# Tuning a minibinder against an AraC family regulator

Target, an AraC family transcriptional regulator from Paracoccus siganidrum (possibly one domain of it): MSAQFKQCFGVSIFGYLRRRRLEAARELLRREDDSVARIGYRVGFDSPAAFSTAYKRQFGHSPSQETRLAPLRR

Starting minibinder, 83 residues: SSSLLSILLALLENEEVLEEFAKDLVKGVKSPEDRKKLRDQFREEIRVVARKAREGALTPEEVIRSFDKVLVKYIRKVIEKNQ

Folding the sequences together gives this model.
């Protein structure tokens, strides 16, 4: 079952959920004045460390770096 | 292809897998009542997608996109409840 999901979606079903949670977190980091730790918990991560590790793996930079990059896009 | 659609239907119609997934999706919501409501709503929307797919109304790509839209909608609802 999970191998079949991976064939269709490119990752496991829980990996897909994590990817979408991280995308939601990126939007929050760019738009809201909330802390990195709080955003991690709000999108469903169990700890700031787990959030930061997963975020960096997906986007190539840390959540803290995301808040600094957001002003440059304006 | 028909085999891709069959794989997607097997996933979307697997109530045990989707309940486990829905529990993870809403786990950060503090209210047990809100968690149950969000799980039930999510699963019902997935059942609608599965029904349309079984009726031949959706291509495999459309099934994937529909699942994704439902998922993103409920991630946002969970974020709102985790204020």
């Amino acid at each position: 079952m999970s191998a079949q999901f991976k064939q269709c979606f490119g990752v496991s079903i829980f990996g897909y959920l994590r990817r979408r949670r991280l995308e939601a977190a990126r939007e929050l980091l760019r738009r809201e004045d909330d802390s990195v730790a709080r955003i991690g918990y709000r999108v469903g991560f169990d700890s700031p460390a787990a959030f930061s590790t997963a975020y960096k793996r997906q986007f190539g930079h840390s959540p803290s770096q995301e808040t600094r990059l957001a002003p440059l896009r304006r | 292809s028909s085999s891709l659609l069959s794989i997607l239907l097997a996933l979307l119609e697997n109530e045990e897998v989707l309940e486990e997934f829905a529990k993870d999706l809403v786990k950060g919501v503090k209210s047990p009542e809100d968690r149950k409501k969000l799980r039930d709503q999510f699963r019902e929307e997935i059942r609608v997608v599965a029904r349309k797919a079984r009726e031949g109304a959706l291509t495999p790509e459309e099934v994937i996109r529909s699942f994704d839209k439902v998922l993103v909608k409920y991630i946002r609802k969970v974020i709102e409840k985790n204020q």

The binder initially covered a hydrophobic patch formed by target I13, F14, Y16 and L17, using F21 from helix 2 and F67, L71 and I75 from helix 4. Alongside it, binder D24 and D68 formed salt bridges with target R21 and R20, respectively. Helix 1 lay against the target's N-terminal residues, and the end of helix 4 reached target L28, R42 and V43.

Nothing here was measured; the structures and binding outcomes are all predictions.

## The terminal regions and the salt bridges

Engineering Q83N into this binder left it an essentially unchanged partner in the prediction. Q83, its last residue, only grazed target R38 and R42, and the shorter asparagine grazed just R42, so there was probably little to lose. The starting design remained the baseline, meaning the best design so far, on which each new candidate was built.

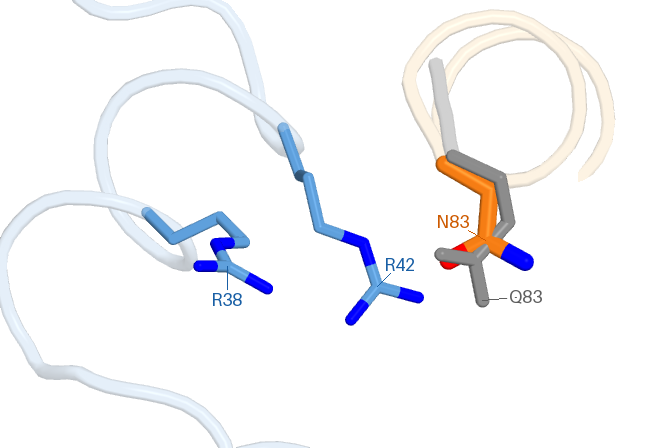
Binder Q83N near target R38 and R42, with the old side chain gray, the new one orange and target residues blue. These views use one predicted model apiece and draw its polar contacts as dashes; a bond that most other predictions lack is treated as absent in the text.

D24M+D68Y gave a far worse predicted binder. Besides their salt bridges, D24 had rested against target F14 and L17, and D68 had hydrogen-bonded to target Y16. Removing both negative charges beside the arginines was a plausible cause, but the candidate could not be placed reliably on the target, and neither substitution could be blamed individually.

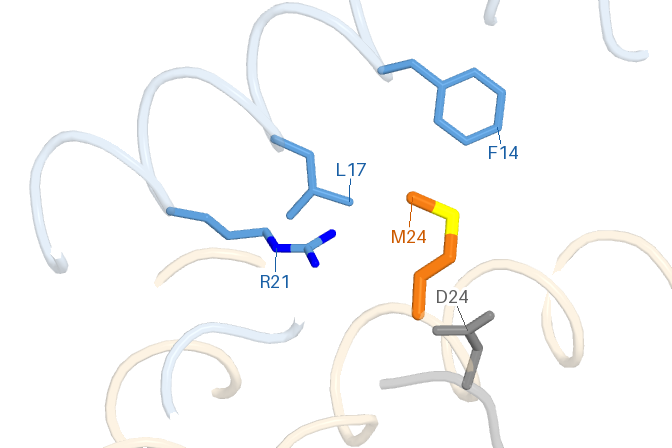
Binder D24M with target F14, L17 and R21.

By the model's reckoning, the E62Q variant was about as good a binder as the baseline. This helix 4 position made no lasting target contact as either acid or amide, which suggested that its charge mattered little to the interface.

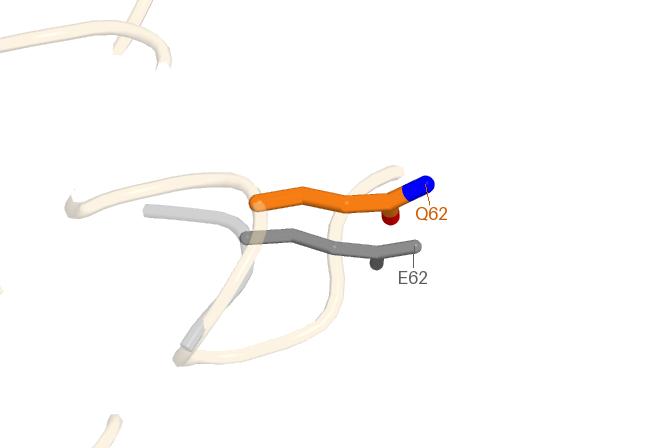
Binder E62Q, with no target residue close enough to draw.

The Q83V substitution was roughly neutral for predicted affinity. The terminal valine made a backbone hydrogen bond to target R38, where glutamine had made only glancing contact, but this brought no clear benefit and Q83 stayed.

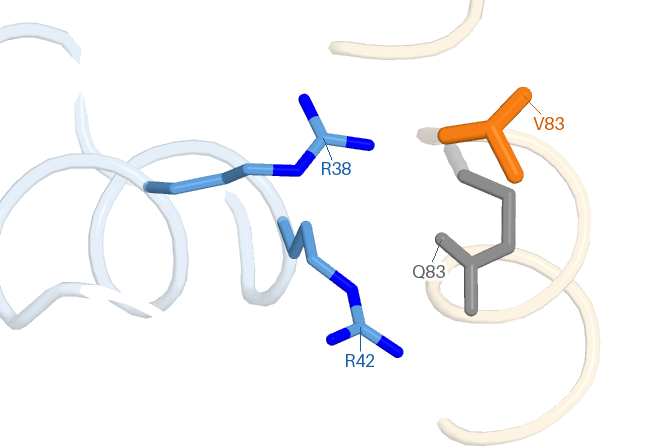
Binder Q83V beside target R38 and R42.

Following L8I+P32E, computed binding was enhanced, and both substitutions entered the baseline. In helix 1, L8 had packed against target C8 and F9, whereas I8 only brushed target I13. Its neighbours changed partners too: binder L4 went from target C8 to Y16, binder I7 went from target Q4 to S12 and I13, and binder L11 left target F5. Position 32, in helix 3, had no stable target contact before or after. Reseating helix 1 against the hydrophobic patch may have supplied the gain, though neither substitution was tested alone.

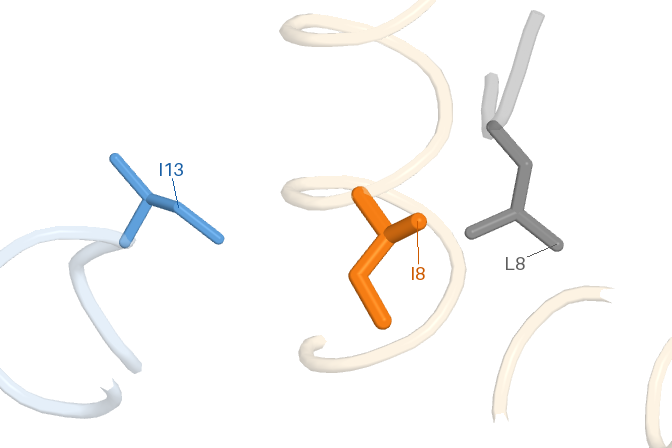
Binder L8I near target I13, with the old binder laid onto the new pose.

## The binding faces of helices 2 and 4

With D68Q in place, the target was predicted to be engaged far worse than by the baseline. Glutamine preserved the hydrogen bond from helix 4 to target Y16 but lost the salt bridge with target R20. That pointed to the negative charge as the important feature, since an amide can hydrogen-bond but cannot form an ion pair.

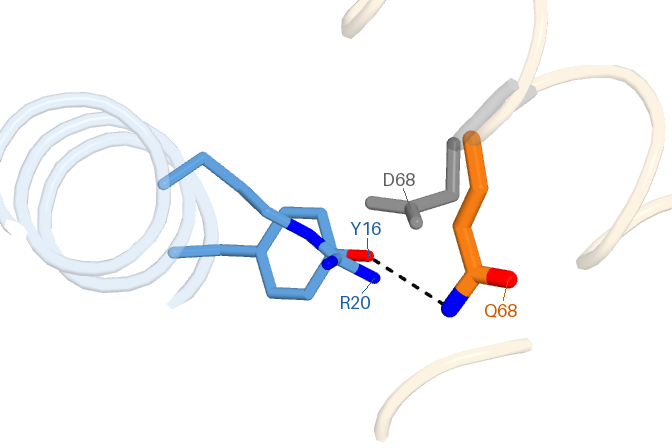
Binder D68Q with target Y16 and R20.

Building F21H into the binder made it a far looser partner in the model. From helix 2, phenylalanine had covered target I13, F14 and L17, while histidine kept only F14. The pose shifted, and despite some new contacts elsewhere, binder L4 and I7 lost their packing. A smaller, more polar ring was probably a poor match for this greasy surface.

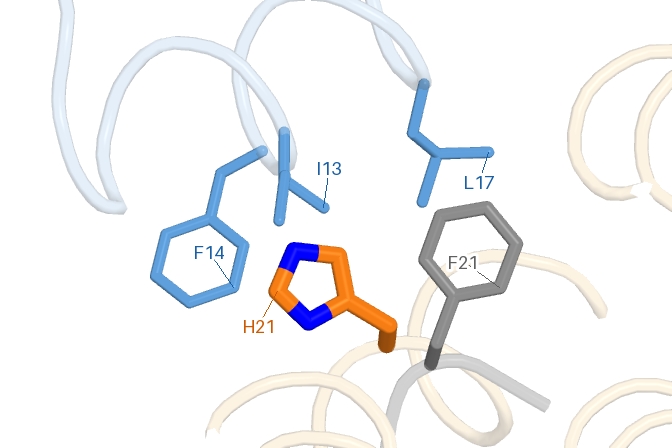
Binder F21H with target I13, F14 and L17.

N82W brought no real change in predicted binding. Near the end of helix 4, asparagine had hydrogen-bonded to target R38 and R42 through backbone groups, whereas tryptophan lay against target R38, Y41 and R42. The added packing may have offset the lost hydrogen bonds, although contacts also changed elsewhere. N82 was retained.

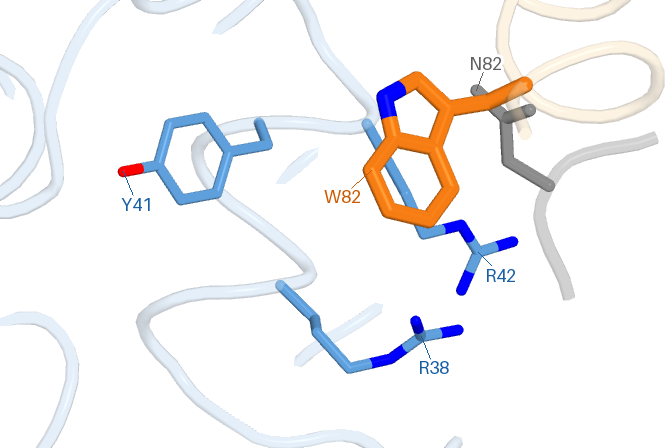
Binder N82W with target R38, Y41 and R42.

## Helix 1 and the C-terminal end

The model rated the L11W+K27N variant a weaker binder than the baseline. In helix 1, tryptophan kept leucine's contact with target I13 and added F5. In the loop after helix 2, asparagine removed a positive charge near target R21 and only skimmed target D46. The pose moved, however, and binder L4 and I7 lost their packing on target Y16, S12 and I13. The bulky indole may have displaced helix 1, but its effect could not be separated from that of K27N.

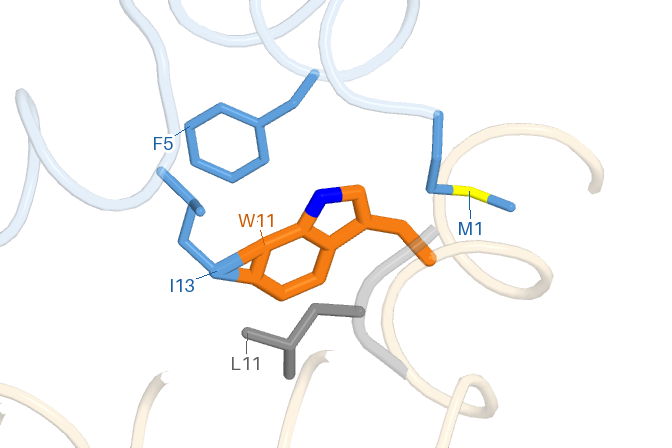
Binder L11W with target M1, F5 and I13, the old binder overlaid on the new pose.

The Q83R substitution left computed affinity about the same and was not kept. Arginine gained a backbone hydrogen bond to target R38, as valine had, while putting a positive charge near target R42. The chain end seemed largely indifferent to its side chain.

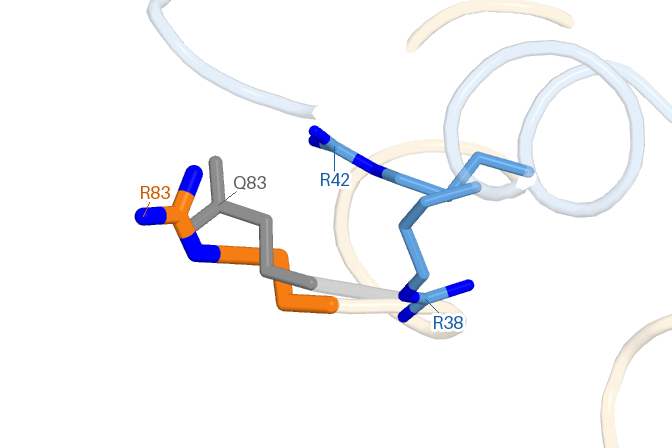
Binder Q83R beside target R38 and R42.

After I79W, predicted binding was sharply reduced. This helix 4 isoleucine had nestled against target L28, R42 and V43. Tryptophan lost V43, and a new contact between binder I75 and target R21 did not compensate. The spot apparently suited a compact aliphatic group better than a broad, rigid ring.

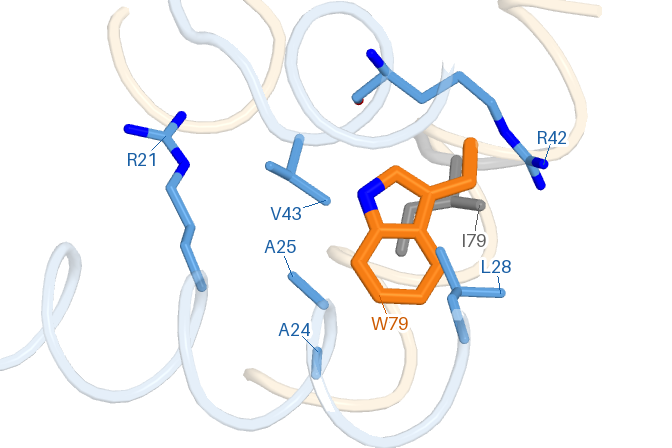
Binder I79W among target R21, A24, A25, L28, R42 and V43.

With S3V in place, the modelled binder engaged the target about as well as the baseline did. Serine, near the start of helix 1, had only brushed target F9 and V11, and valine made no persistent contact. Those light touches appeared dispensable, and the baseline stood.

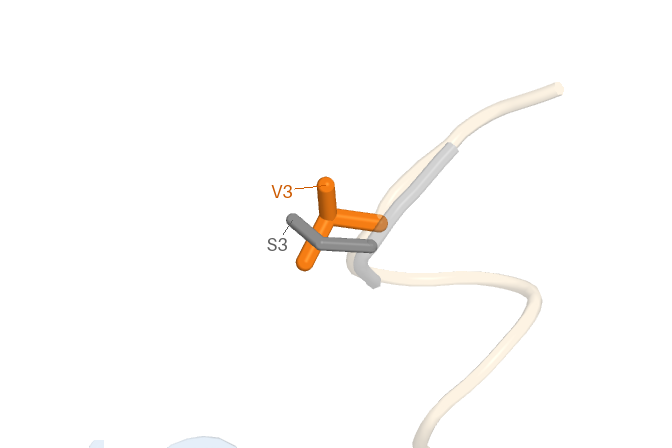
Binder S3V, with the old binder laid onto the new pose and no target residue near enough to draw.

## The loop after helix 2 and the surrounding helices

Introducing K27A+L71F made the binder a far looser predicted partner. Alanine removed the loop's positive charge near target R21 and made no stable contact. In helix 4, L71 had touched target Y16 and R20, but phenylalanine kept only Y16. Binder F67 also lost target I13, and binder D24 lost target L17. The larger ring may have disturbed the central packing, although a cost from losing K27 could not be excluded.

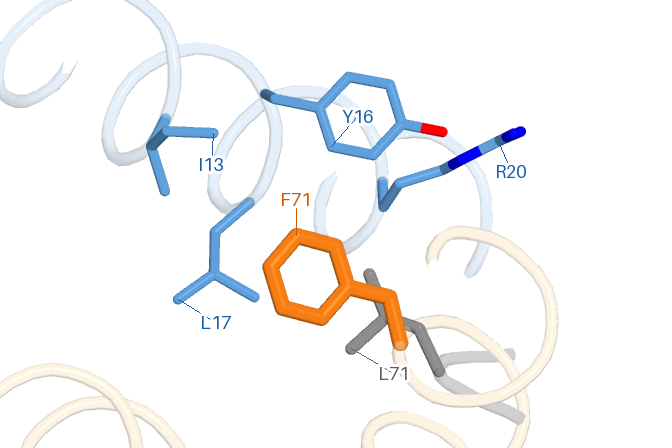
Binder L71F with target I13, Y16, L17 and R20.

G28T gave a better predicted binder and was carried forward. The loop glycine had made no lasting target contact. Threonine packed against target Y41, G44 and D46, and formed hydrogen bonds with Y41 involving the backbone of each residue. Binder K27 also regained a salt bridge with target D46, and binder L71 and N82 picked up target L17 and Y41, respectively, while binder D24 lost target L17. Offering both a hydroxyl and a methyl group, threonine plausibly anchored the loop to this partly polar edge.

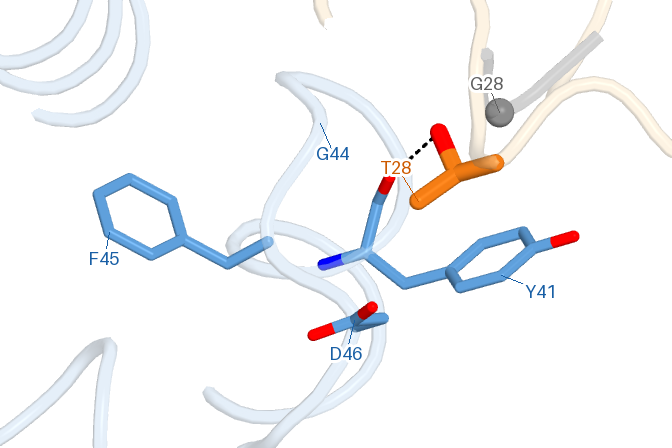
Binder G28T with target Y41, G44, F45 and D46.

By the model's estimate, the E20Q+D68I variant was a far weaker binder than the new baseline. Position 20 in helix 2 merely grazed target F14 either way. Isoleucine at 68 leaned on target Y16 but gave up both the hydrogen bond to it and the salt bridge with target R20, and binder L71 lost target L17. Given the result for D68Q alone, the missing carboxylate was the likelier cause.

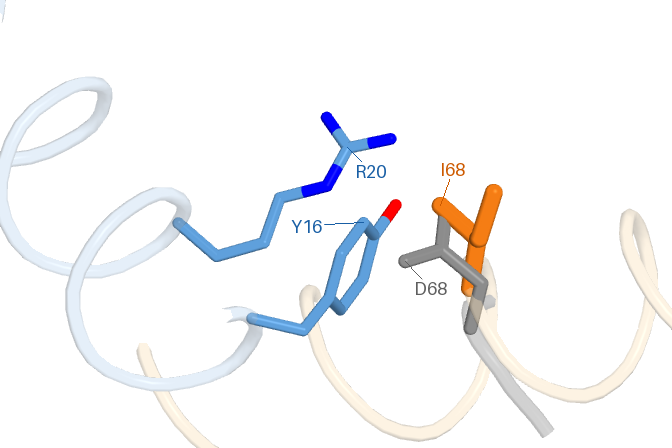
Binder D68I with target Y16 and R20.

The V78S substitution reduced predicted affinity. This helix 4 valine had scarcely touched target R42, and serine made no stable contact. The more telling change was in the loop, where binder T28 lost its packing and hydrogen bonds with target Y41, even as binder K27 reached target G44. V78 may therefore have helped indirectly, by supporting the loop's position.

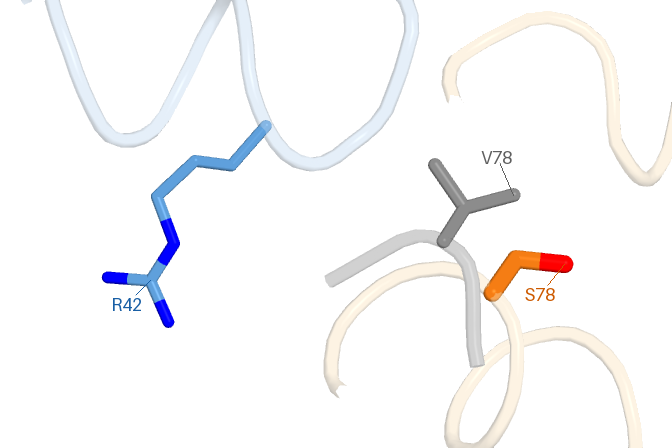
Binder V78S near target R42.

Following D24E+Q83R, computed binding was essentially unaltered, and neither substitution was adopted. In helix 2, glutamate reproduced aspartate's packing against target F14 and its backbone hydrogen bond and salt bridge with target R21, suggesting that either acid could serve. The terminal arginine, already neutral on its own, again sat near the like charge of target R42.

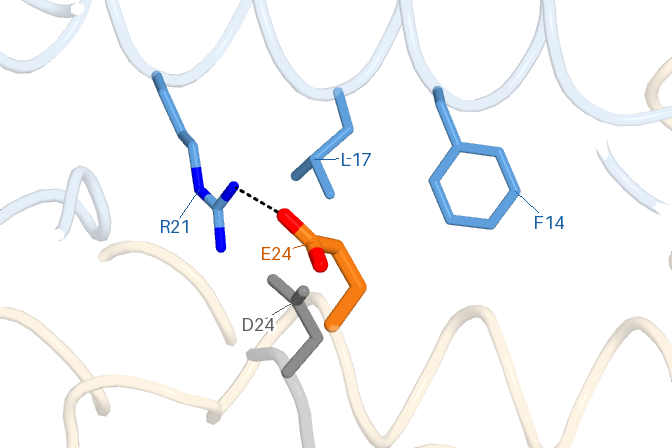
Binder D24E with target F14, L17 and R21.

With I7A+K37R in place, the target was expected to be engaged about as well as by the baseline, which was kept. In helix 1, alanine held on to target I13 but lost V11 and S12, while position 37 in helix 3 had no stable target contact in either form. The isoleucine's extra reach apparently counted for little.

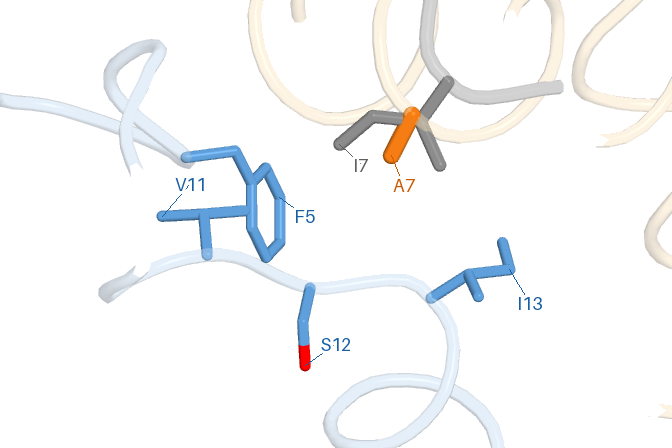
Binder I7A with target F5, V11, S12 and I13.

## The interface as a whole

The best design carried L8I+P32E+G28T. It was predicted to bind far better than the starting design, and its interface was modelled with confidence.

Final sequence: SSSLLSIILALLENEEVLEEFAKDLVKTVKSEEDRKKLRDQFREEIRVVARKAREGALTPEEVIRSFDKVLVKYIRKVIEKNQ

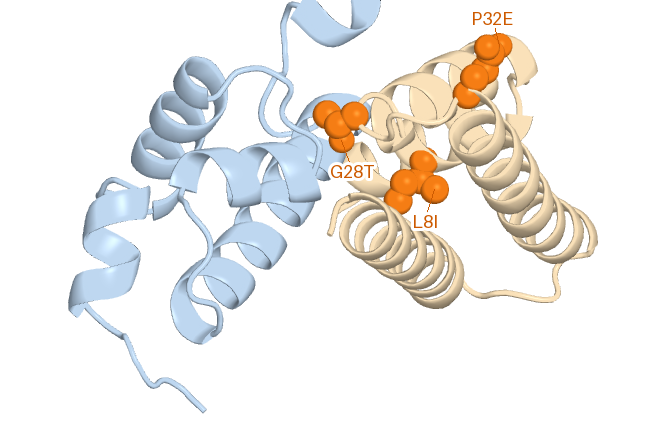
The whole final complex, with the target pale blue, the binder pale orange and side chains that differ from the start as orange spheres.

The predictions favored a hydrophobic centre, with binder F21, F67, L71 and I75 covering target I13, F14, Y16 and L17, and helix 1 resting alongside. They also favored a compact aliphatic residue at binder position 79, facing target L28 and V43. Among polar contacts, the clearest preference was for aspartate at binder position 68, paired with target R20, while either acid at binder position 24 could pair with target R21. Threonine at binder position 28 extended the interface to target Y41, G44 and D46, apparently with support from binder V78.

The binder substitutions tried at 3, 7, 37, 62, 82 and 83 made little difference. The predictions argued against removing the charge at 68, putting histidine at 21 or serine at 78, and enlarging 79 to tryptophan. Aromatics at 11 and 71 also fared poorly, though each was tested only together with the loss of binder K27.